Edits to an antibody Fv against a DUF768 domain-containing protein

We start with an antibody Fv whose heavy-chain loops, with help from the light chain, sit across a helix and neighbouring loops of the target, a DUF768 domain-containing protein from the Rhizobium/Agrobacterium group. All structures and binding effects here come from computation, not experiment.

The target sequence is: MREFFEKTFGPAELSVVDAVFKAWLAESGITKEMPEAELAARAVINLFREGHDTHESLTAAAAMHRGLADLKDPLPIPAR

The starting design is: VH: QITLKESGPTLVKPTQTLTLTCTVSGFSLSEKAMHWIRQPPGKALEWLGVIKTNGRKDYNAAFMSRLTITKDNSKNQVVLTMNNMDPVDTATYYCARLDQLIFAFAYWGQGTLVTVSS VL: DIQMTQSPSSLSASVGDRVTITCKASQDIGLNLAWYQQKPGKAPKLLIYDASKRATGVPDRFSGSGYGTDFTFTISSLQPEDIATYFCQQTDFPPYTFGQGTKLEIK

Folding the sequences together gives this model.
């Protein structure tokens, strides 16, 4: 994750992407080792690459992103 | 449902300016960047450039001297302008959008063939 | 620019055959490679992303592998509807360049 970020971004971009991704992990309860974390990291990176390139805009875009929301709340499973 | 549709002239004379419009639905241009990609007949696809959600642009250096991409978020439109057209610019022009989660072009317009000839 | 060299340029195979297409990048692109299918008169369709992951709704017979510079696309058992041209694309760094395509025909 970090090595991929460092390959793609300079120090300022790394700070924004890393901060938003870490906040998203903390809110979601997903750990770095889970497959969902890799998908989420790529989604956050892609949102940044698409033009959501400030901490505020990237946080807002991530919060409204359907694909990221689906990683937190997978398809409904019948309640027990 | 996400849709992309290119519109504009299908025949352009050499030296003229091409203007193509991509009209989108099912998402907002404030959410997703829009890319332009062309395919000369029988040849490889060529990435032309992108207009990002914040209005910034990135162009393929091979075309950047004559290429402009603009957008109007309220009209759901992205516009490609290419100056000084030449017969080698004859191609099918596509607008395309990335997948929801990954950096790969999951959504393409139907394409419009632009022929450049006298 | 990152050059994408694809081989073969054309290929003829029978229904049920295993088909393999290769793509070579002029520099290390990691996993940043996609494969597309294009039928005549149609826009490309995304099949494979991140070198090996199938896009939604893509049949299991389509697979990809590779890392760095050398990539392989495989159709495990060719079907009649698989007649198309297949392209690789690097997604690492702009301009996002494409292979020249492999035209697949059925005998």
């Amino acid at each position: 994750m970090r090595e991929f970020f460092e390959k793609t971004f300079g120090p300022a971009e790394l700070s924004v992407v890393d901060a938003v991704f870490k906040a998203w992990l903390a809110e979601s309860g997903i750990t770095k080792e889970m497959p969902e974390a890799e998908l989420a990291a790529r989604a956050v990176i892609n949102l940044f690459r698409e033009g959501h390139d400030t901490h505020e805009s990237l946080t807002a875009a991530a919060a409204m992103h359907r694909g990221l929301a689906d990683l937190k709340d997978p398809l409904p499973i019948p309640a027990r | 449902q996400i849709t992309l549709k290119e519109s504009g002239p299908t025949l352009v004379k050499p030296t003229q300016t091409l203007t193509l419009t991509c009209t989108v639905s099912g998402f907002s241009l404030s959410e997703k960047a829009m890319h332009w990609i062309r395919q000369p007949p029988g040849k490889a696809l060529e990435w032309l450039g992108v207009i990002k959600t914040n209005g910034r642009k990135d162009y393929n250096a091979a075309f950047m001297s004559r290429l402009t991409i603009t957008k109007d978020n309220s009209k759901n439109q992205v516009v490609l302008t290419m100056n000084n057209m030449d017969p080698v610019d004859t191609a099918t022009y596509y607008c395309a959008r990335l997948d929801q989660l990954i950096f790969a072009f999951a959504y393409w317009g139907q394409g419009t063939l632009v022929t450049v000839s006298s | 620019d990152i050059q994408m060299t694809q081989s073969p340029s054309s290929l003829s195979a029978s229904v049920g055959d295993r088909v393999t297409i290769t793509c070579k990048a002029s520099q290390d692109i990691g996993l940043n490679l996609a494969w597309y299918q294009q039928k005549p008169g149609k826009a490309p369709k995304l099949l494979i992303y991140d070198a090996s992951k199938r896009a939604t709704g893509v049949p299991d017979r389509f697979s990809g592998s590779g890392y760095g510079t050398d990539f392989t696309f495989t159709i495990s058992s060719l079907q009649p509807e698989d007649i198309a041209t297949y392209f690789c694309q690097q997604t690492d760094f702009p301009p996002y360049t494409f292979g020249q395509g492999t035209k697949l025909e059925i005998k």

H: and L: mark the binder's heavy and light chains, and residues without a prefix belong to the target, so H52 is a target histidine. Numbering runs sequentially along each chain, not by an antibody scheme.

The first two heavy loops hold the stretch from E50 to D53, while the third reaches N46, R49 and H65. From the light chain, L:D50 pairs with R42, and L:T91 and L:Y96 hydrogen-bond to R49. Each mutant is made from, and compared with, the best design so far, which we call the template.

We begin with H:A33N + H:F103H + L:D92E, and predicted affinity is lower. In the template, H:A33 fits against E50 and H:F103 rests on N46 and R49, while L:D92 only grazes the target. The mutant cannot be placed reliably, but crowding at E50 or a smaller, more polar ring could be responsible.

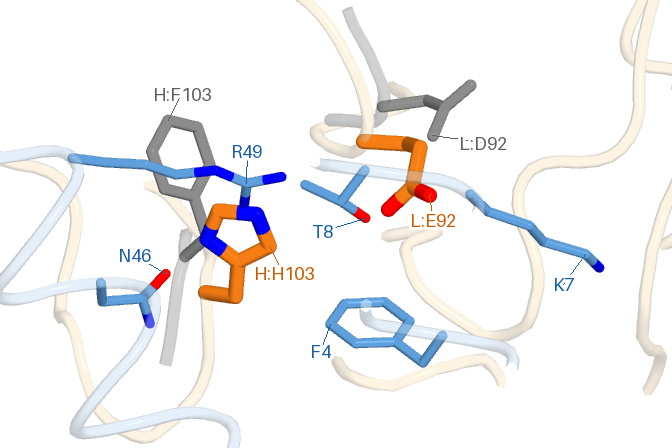
H:F103H and L:D92E near K7, N46 and R49, with old side chains gray, new ones orange and target residues blue. These views use one predicted model apiece and draw its polar contacts as dashes; the text follows the consensus of the predictions, so the two can differ.

H:K32S + H:N54H + H:Q100T is expected to be a weaker binder. H:N54 normally hydrogen-bonds to D53 and the G51 backbone, and H:Q100 lies along H65 to G67. Histidine may not match the first geometry, and threonine may be too short for the second, though the new pose is too uncertain to tell.

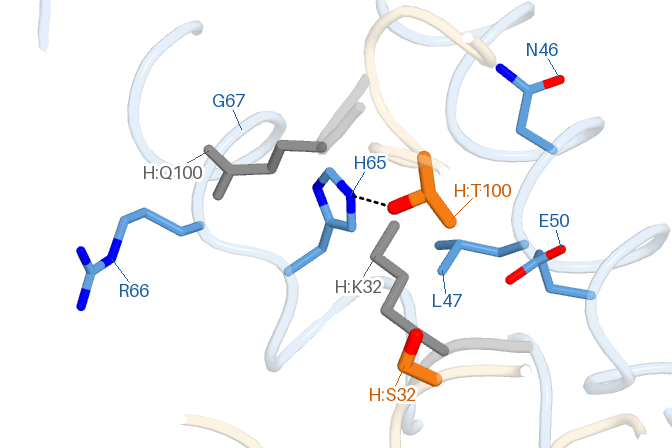
H:Q100T and H:K32S with E50, H65, R66 and G67.

With H:E31Q + H:K32H + H:D58S, computed binding is about the same, and we keep the template. The backbone hydrogen bond from H:E31 to H52 fades to a light touch. H:H32 brushes E50 as the lysine did, and heavy position 58 has no lasting contact either way.

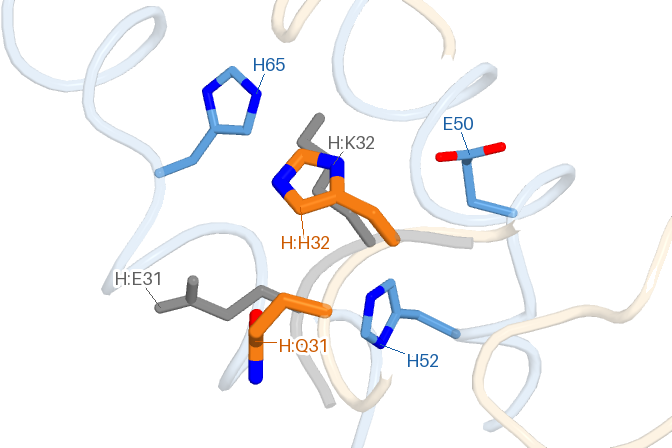
H:E31Q and H:K32H beside E50, H52 and H65.

H:N54D + H:F103Y + L:Y96F is predicted to bind more weakly. Lacking a dependable pose, we reason from the template: aspartate would put a negative charge beside D53, tyrosine would add a hydroxyl near N46 and R49, and L:F96 lacks the hydroxyl available for bonding to R49. Any of these could matter.

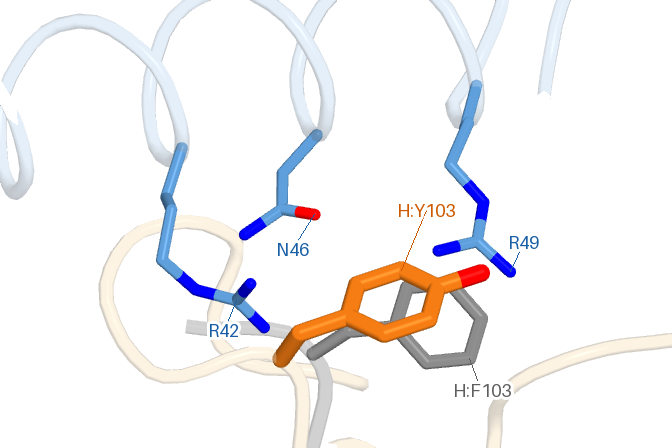
H:F103Y overlaid on the template's pose, near R42, N46 and R49.

H:T53V + H:R56K + H:F103W is expected to enhance affinity, and it becomes the template. H:V53 gives up threonine's side-chain hydrogen bond to E50 but keeps the bond between their backbones and adds packing on G51. H:K56 preserves the salt bridge to D53. The larger ring of H:W103 covers E50 as well as N46 and R49.

The neighbours adjust too. H:Q100 trades its backbone bond to H65 for hydrogen bonds to N46 and E50, while H:A33 loses its bond to E50 and H:L98 its packing there. Broader coverage around E50 plausibly helps, but we cannot credit one edit.

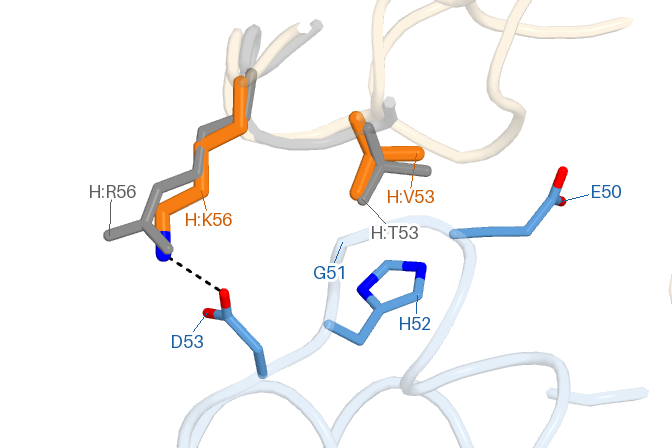
H:T53V and H:R56K with E50, G51, H52 and D53.

For H:M34V + H:K52R, computed binding goes down. The arginine keeps lysine's packing on E50 and G51 and adds a hydrogen bond to the R49 backbone. H:A33 regains its bond to E50 but stops packing there, and H:Q100 loses its E50 bond. Heavy position 34 has no stable target contact, so any effect of valine is presumably indirect.

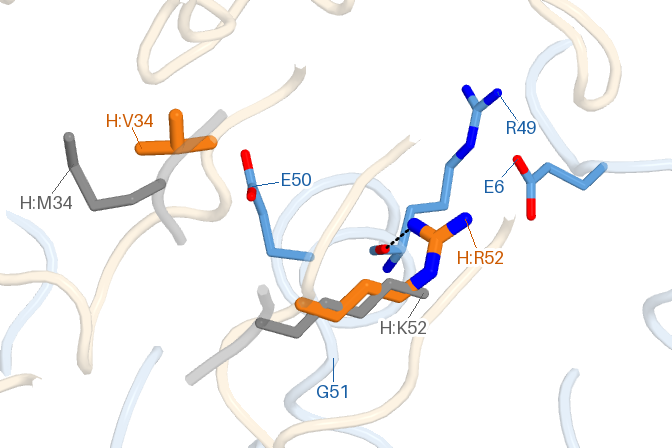
H:K52R and H:M34V with R49, E50 and G51.

H:K32H + H:K52R is predicted to bind more tightly, and both edits are carried forward. The arginine again reaches the R49 backbone, and H:A33 again recovers its E50 bond, this time without those losses. H:H32 only skims E50. Since this mutant and the previous one share the arginine, their difference lies with heavy positions 32 and 34, perhaps through the shape of that loop.

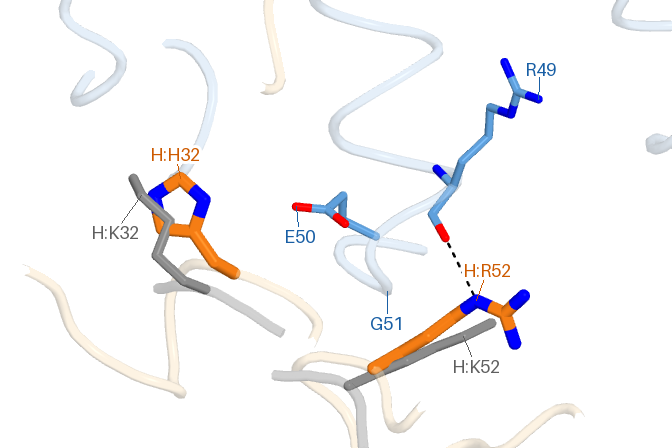
H:K52R and H:K32H with R49, E50 and G51.

H:Q100Y + L:L31G + L:F93E is expected to reduce affinity. In this template, H:Q100 hydrogen-bonds to E50 and H65 and, through backbone, to N46. Tyrosine makes only a backbone bond to H65. New bonds from H:H32 to E50 and H:L101 to N46 apparently do not compensate. The light-chain positions have little or no target contact.

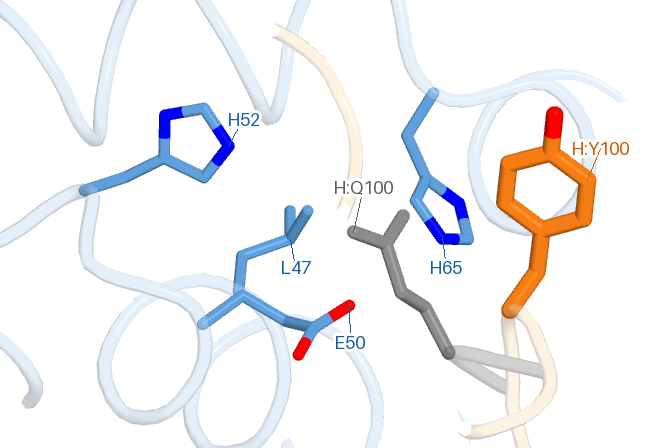
H:Q100Y among L47, E50, H52 and H65.

With H:Q100D + L:N32I + L:D50E, predicted affinity is far lower. No trustworthy pose emerges. Aspartate would replace a hydrogen-bond donor with a negative charge beside E50, and lengthening L:D50 might disturb its salt bridge to R42.

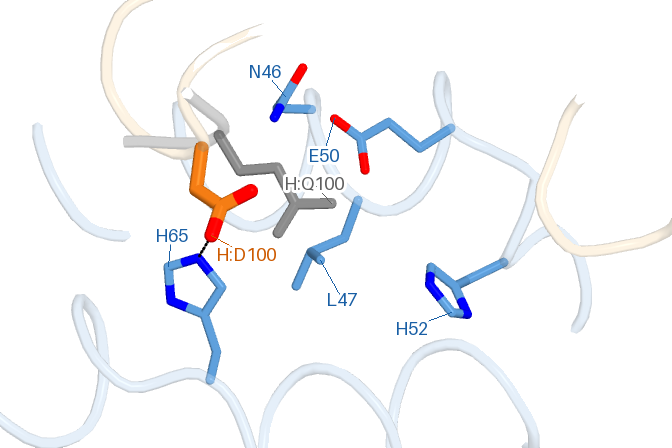
H:Q100D with N46, E50 and H65.

H:Q100Y + L:N32Y + L:D92Q is expected to be a much weaker binder. H:Y100 keeps the backbone bond to N46 but loses glutamine's bonds to E50 and H65, and H:E31 lets go of H52. Both new light-chain residues lie against F4, and the K7 salt bridge passes from L:D92 to L:D28. The added packing seems a poor exchange for the lost hydrogen bonds.

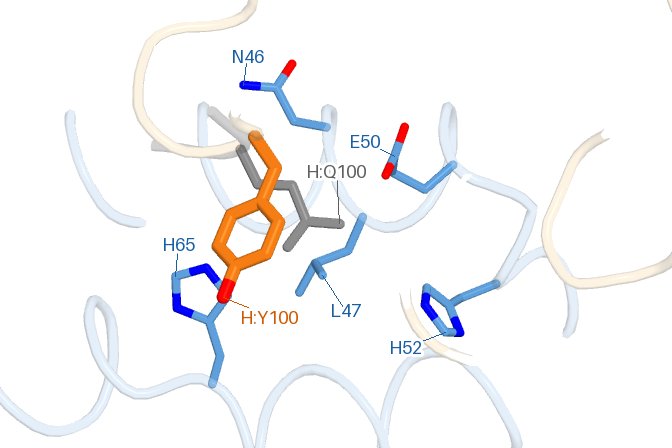
H:Q100Y with N46, E50, H52 and H65.

For H:H32K + H:V53K + H:L98Y, computed binding goes down sharply. All three positions border E50, with H:V53 fitted against E50, G51 and H52. Lysines might look attractive near a glutamate, but long chains and an extra ring may overcrowd it. That remains a guess, as the pose is unresolved.

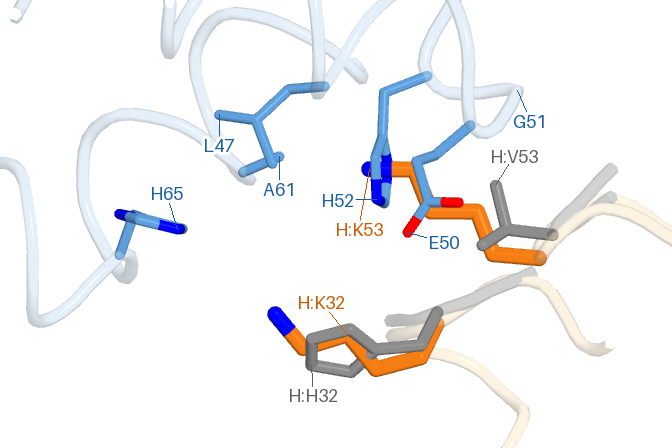
H:V53K and H:H32K overlaid on the template's pose, near E50, G51 and H52.

H:A33N + H:V53N + H:W103D is predicted to bind far more weakly. Each edit replaces a largely nonpolar side chain that lies against E50. We have no reliable structure, but the loss of that cover, with an acid placed near the glutamate, is a likely cause.

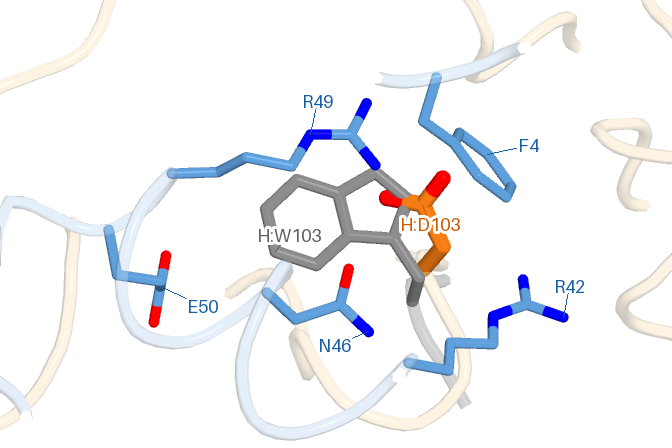
H:W103D overlaid on the template's pose, near N46, R49 and E50.

H:E31M + H:R52F + H:L101I leaves predicted affinity essentially unchanged, so the template stays. Methionine adds packing on A61, M64 and H65, while isoleucine settles against H65 and G67 and makes a backbone bond to R42. Phenylalanine gives up the R49 bond and the G51 contact, and H:A33 loses its E50 bond. Gains and losses may cancel.

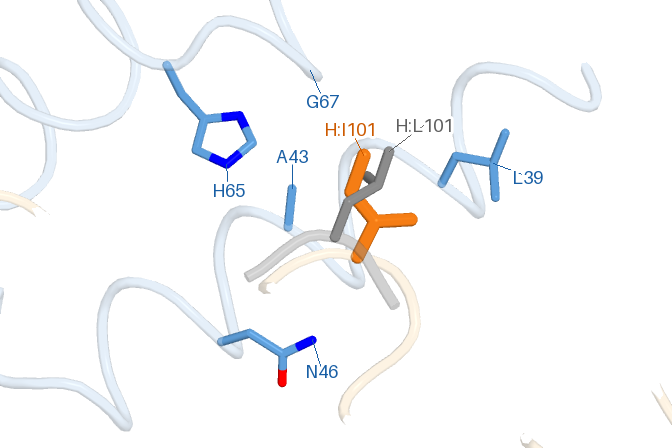
H:L101I with A43, N46, H65 and G67.

H:V53N + H:W103S + L:N32A is expected to reduce affinity greatly. Serine is too small to cover N46, R49 and E50 as tryptophan does, and asparagine makes the valine site polar, whereas L:N32 had only a glancing contact with F4. Lost heavy-chain packing is a reasonable suspect, although the mutant has no settled pose.

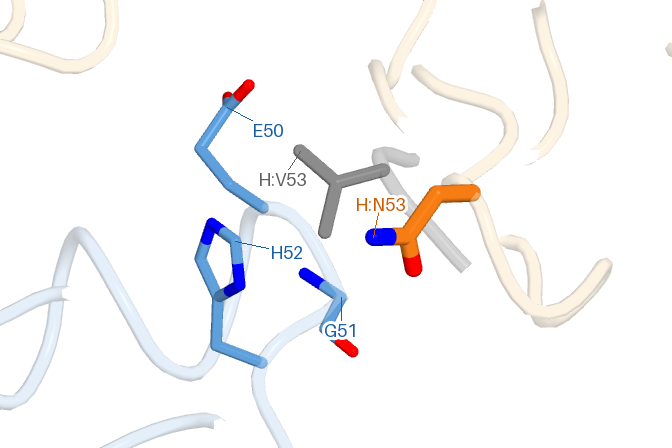
H:V53N beside E50, G51 and H52.

With H:S30T + H:G55D + H:A104S, computed binding goes up, and this becomes the template. H:T30 brushes H52 just as serine did, the other two positions make no persistent target contact, and L:D28 loses a backbone bond to K7. The contacts do not explain the gain.

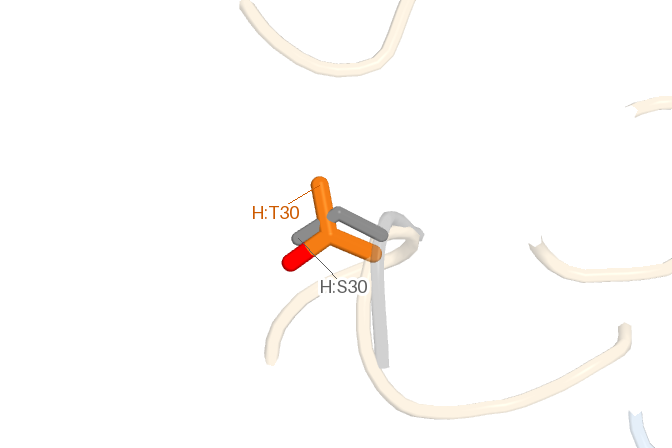
H:S30T, with no target residue close enough to be drawn.

For H:R52N + H:Q100Y + H:W103S, predicted affinity is much lower. The edits remove the arginine that reaches the R49 backbone, the glutamine that links E50 and H65, and the ring lying on the helix. The mutant's placement is uncertain, but it probably loses much of its central grip.

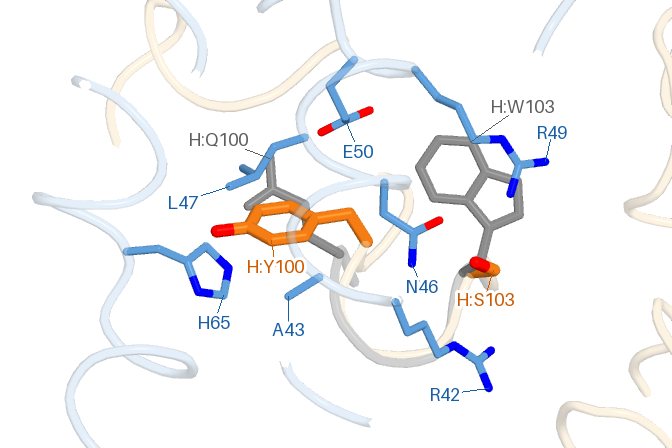
H:Q100Y and H:W103S overlaid on the template's pose, near N46, R49, E50 and H65.

H:E31Q + L:P94L is predicted to bind about as tightly as the template and is not kept. Glutamine retains the backbone bond to H52 and adds contact with M64. Light position 94 stays out of steady contact, while L:D92 loses its backbone bond to R49.

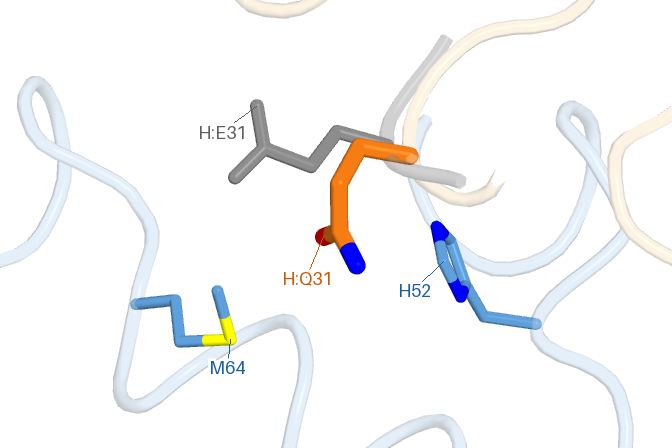
H:E31Q beside H52 and M64.

With L:K53S + L:F93D + L:P94L, computed binding holds about level, and the template stands. Serine removes a positive charge near R42, and L:D93 grazes T8 as phenylalanine did. The L:D92 bond to R49 is again lost, which may offset any relief of repulsion.

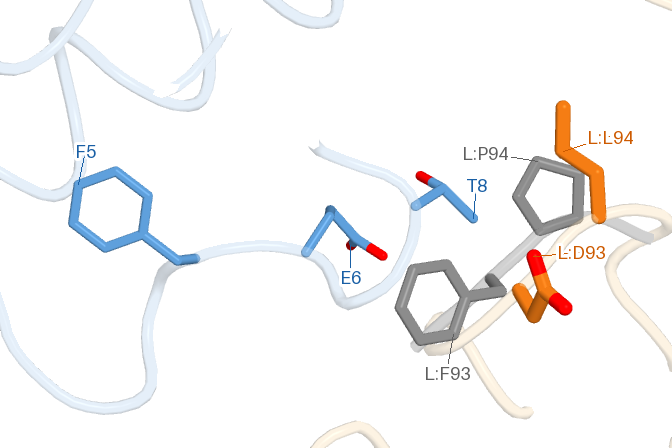
L:F93D and L:P94L with F5, E6 and T8.

The best design overall therefore carries H:S30T + H:K32H + H:K52R + H:T53V + H:G55D + H:R56K + H:F103W + H:A104S, with the light chain unchanged. It is expected to be a far stronger binder than the start, and its modelled interface is moderately confident.

Its sequence is: VH: QITLKESGPTLVKPTQTLTLTCTVSGFSLTEHAMHWIRQPPGKALEWLGVIRVNDKKDYNAAFMSRLTITKDNSKNQVVLTMNNMDPVDTATYYCARLDQLIWSFAYWGQGTLVTVSS VL: DIQMTQSPSSLSASVGDRVTITCKASQDIGLNLAWYQQKPGKAPKLLIYDASKRATGVPDRFSGSGYGTDFTFTISSLQPEDIATYFCQQTDFPPYTFGQGTKLEIK

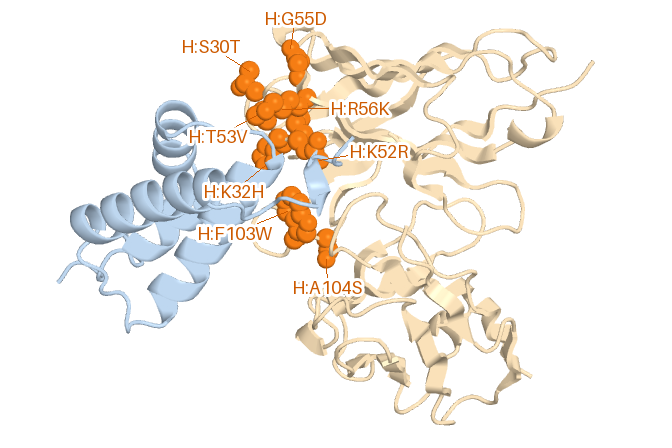
The whole final complex, with the target pale blue, the binder pale orange and side chains that differ from the start as orange spheres.

So what does this target want? Because the edits came in groups, our answer is an inference. The predictions favor close cover around E50: a small residue at H:A33, a compact nonpolar one at H:V53 and a large aromatic at H:W103. They favor glutamine at H:Q100, bonding to E50 and H65, and a neutral amide at H:N54 with a positive charge at H:K56 facing D53. H:R52 reaches the R49 backbone, though its value depends on the accompanying edits, and the acid at L:D50 pairs with R42.

Heavy position 31 and light position 94 appear tolerant. The predictions argue against replacing H:Q100, shrinking H:W103, putting lysine or asparagine at H:V53, or setting an acid directly against E50 or D53.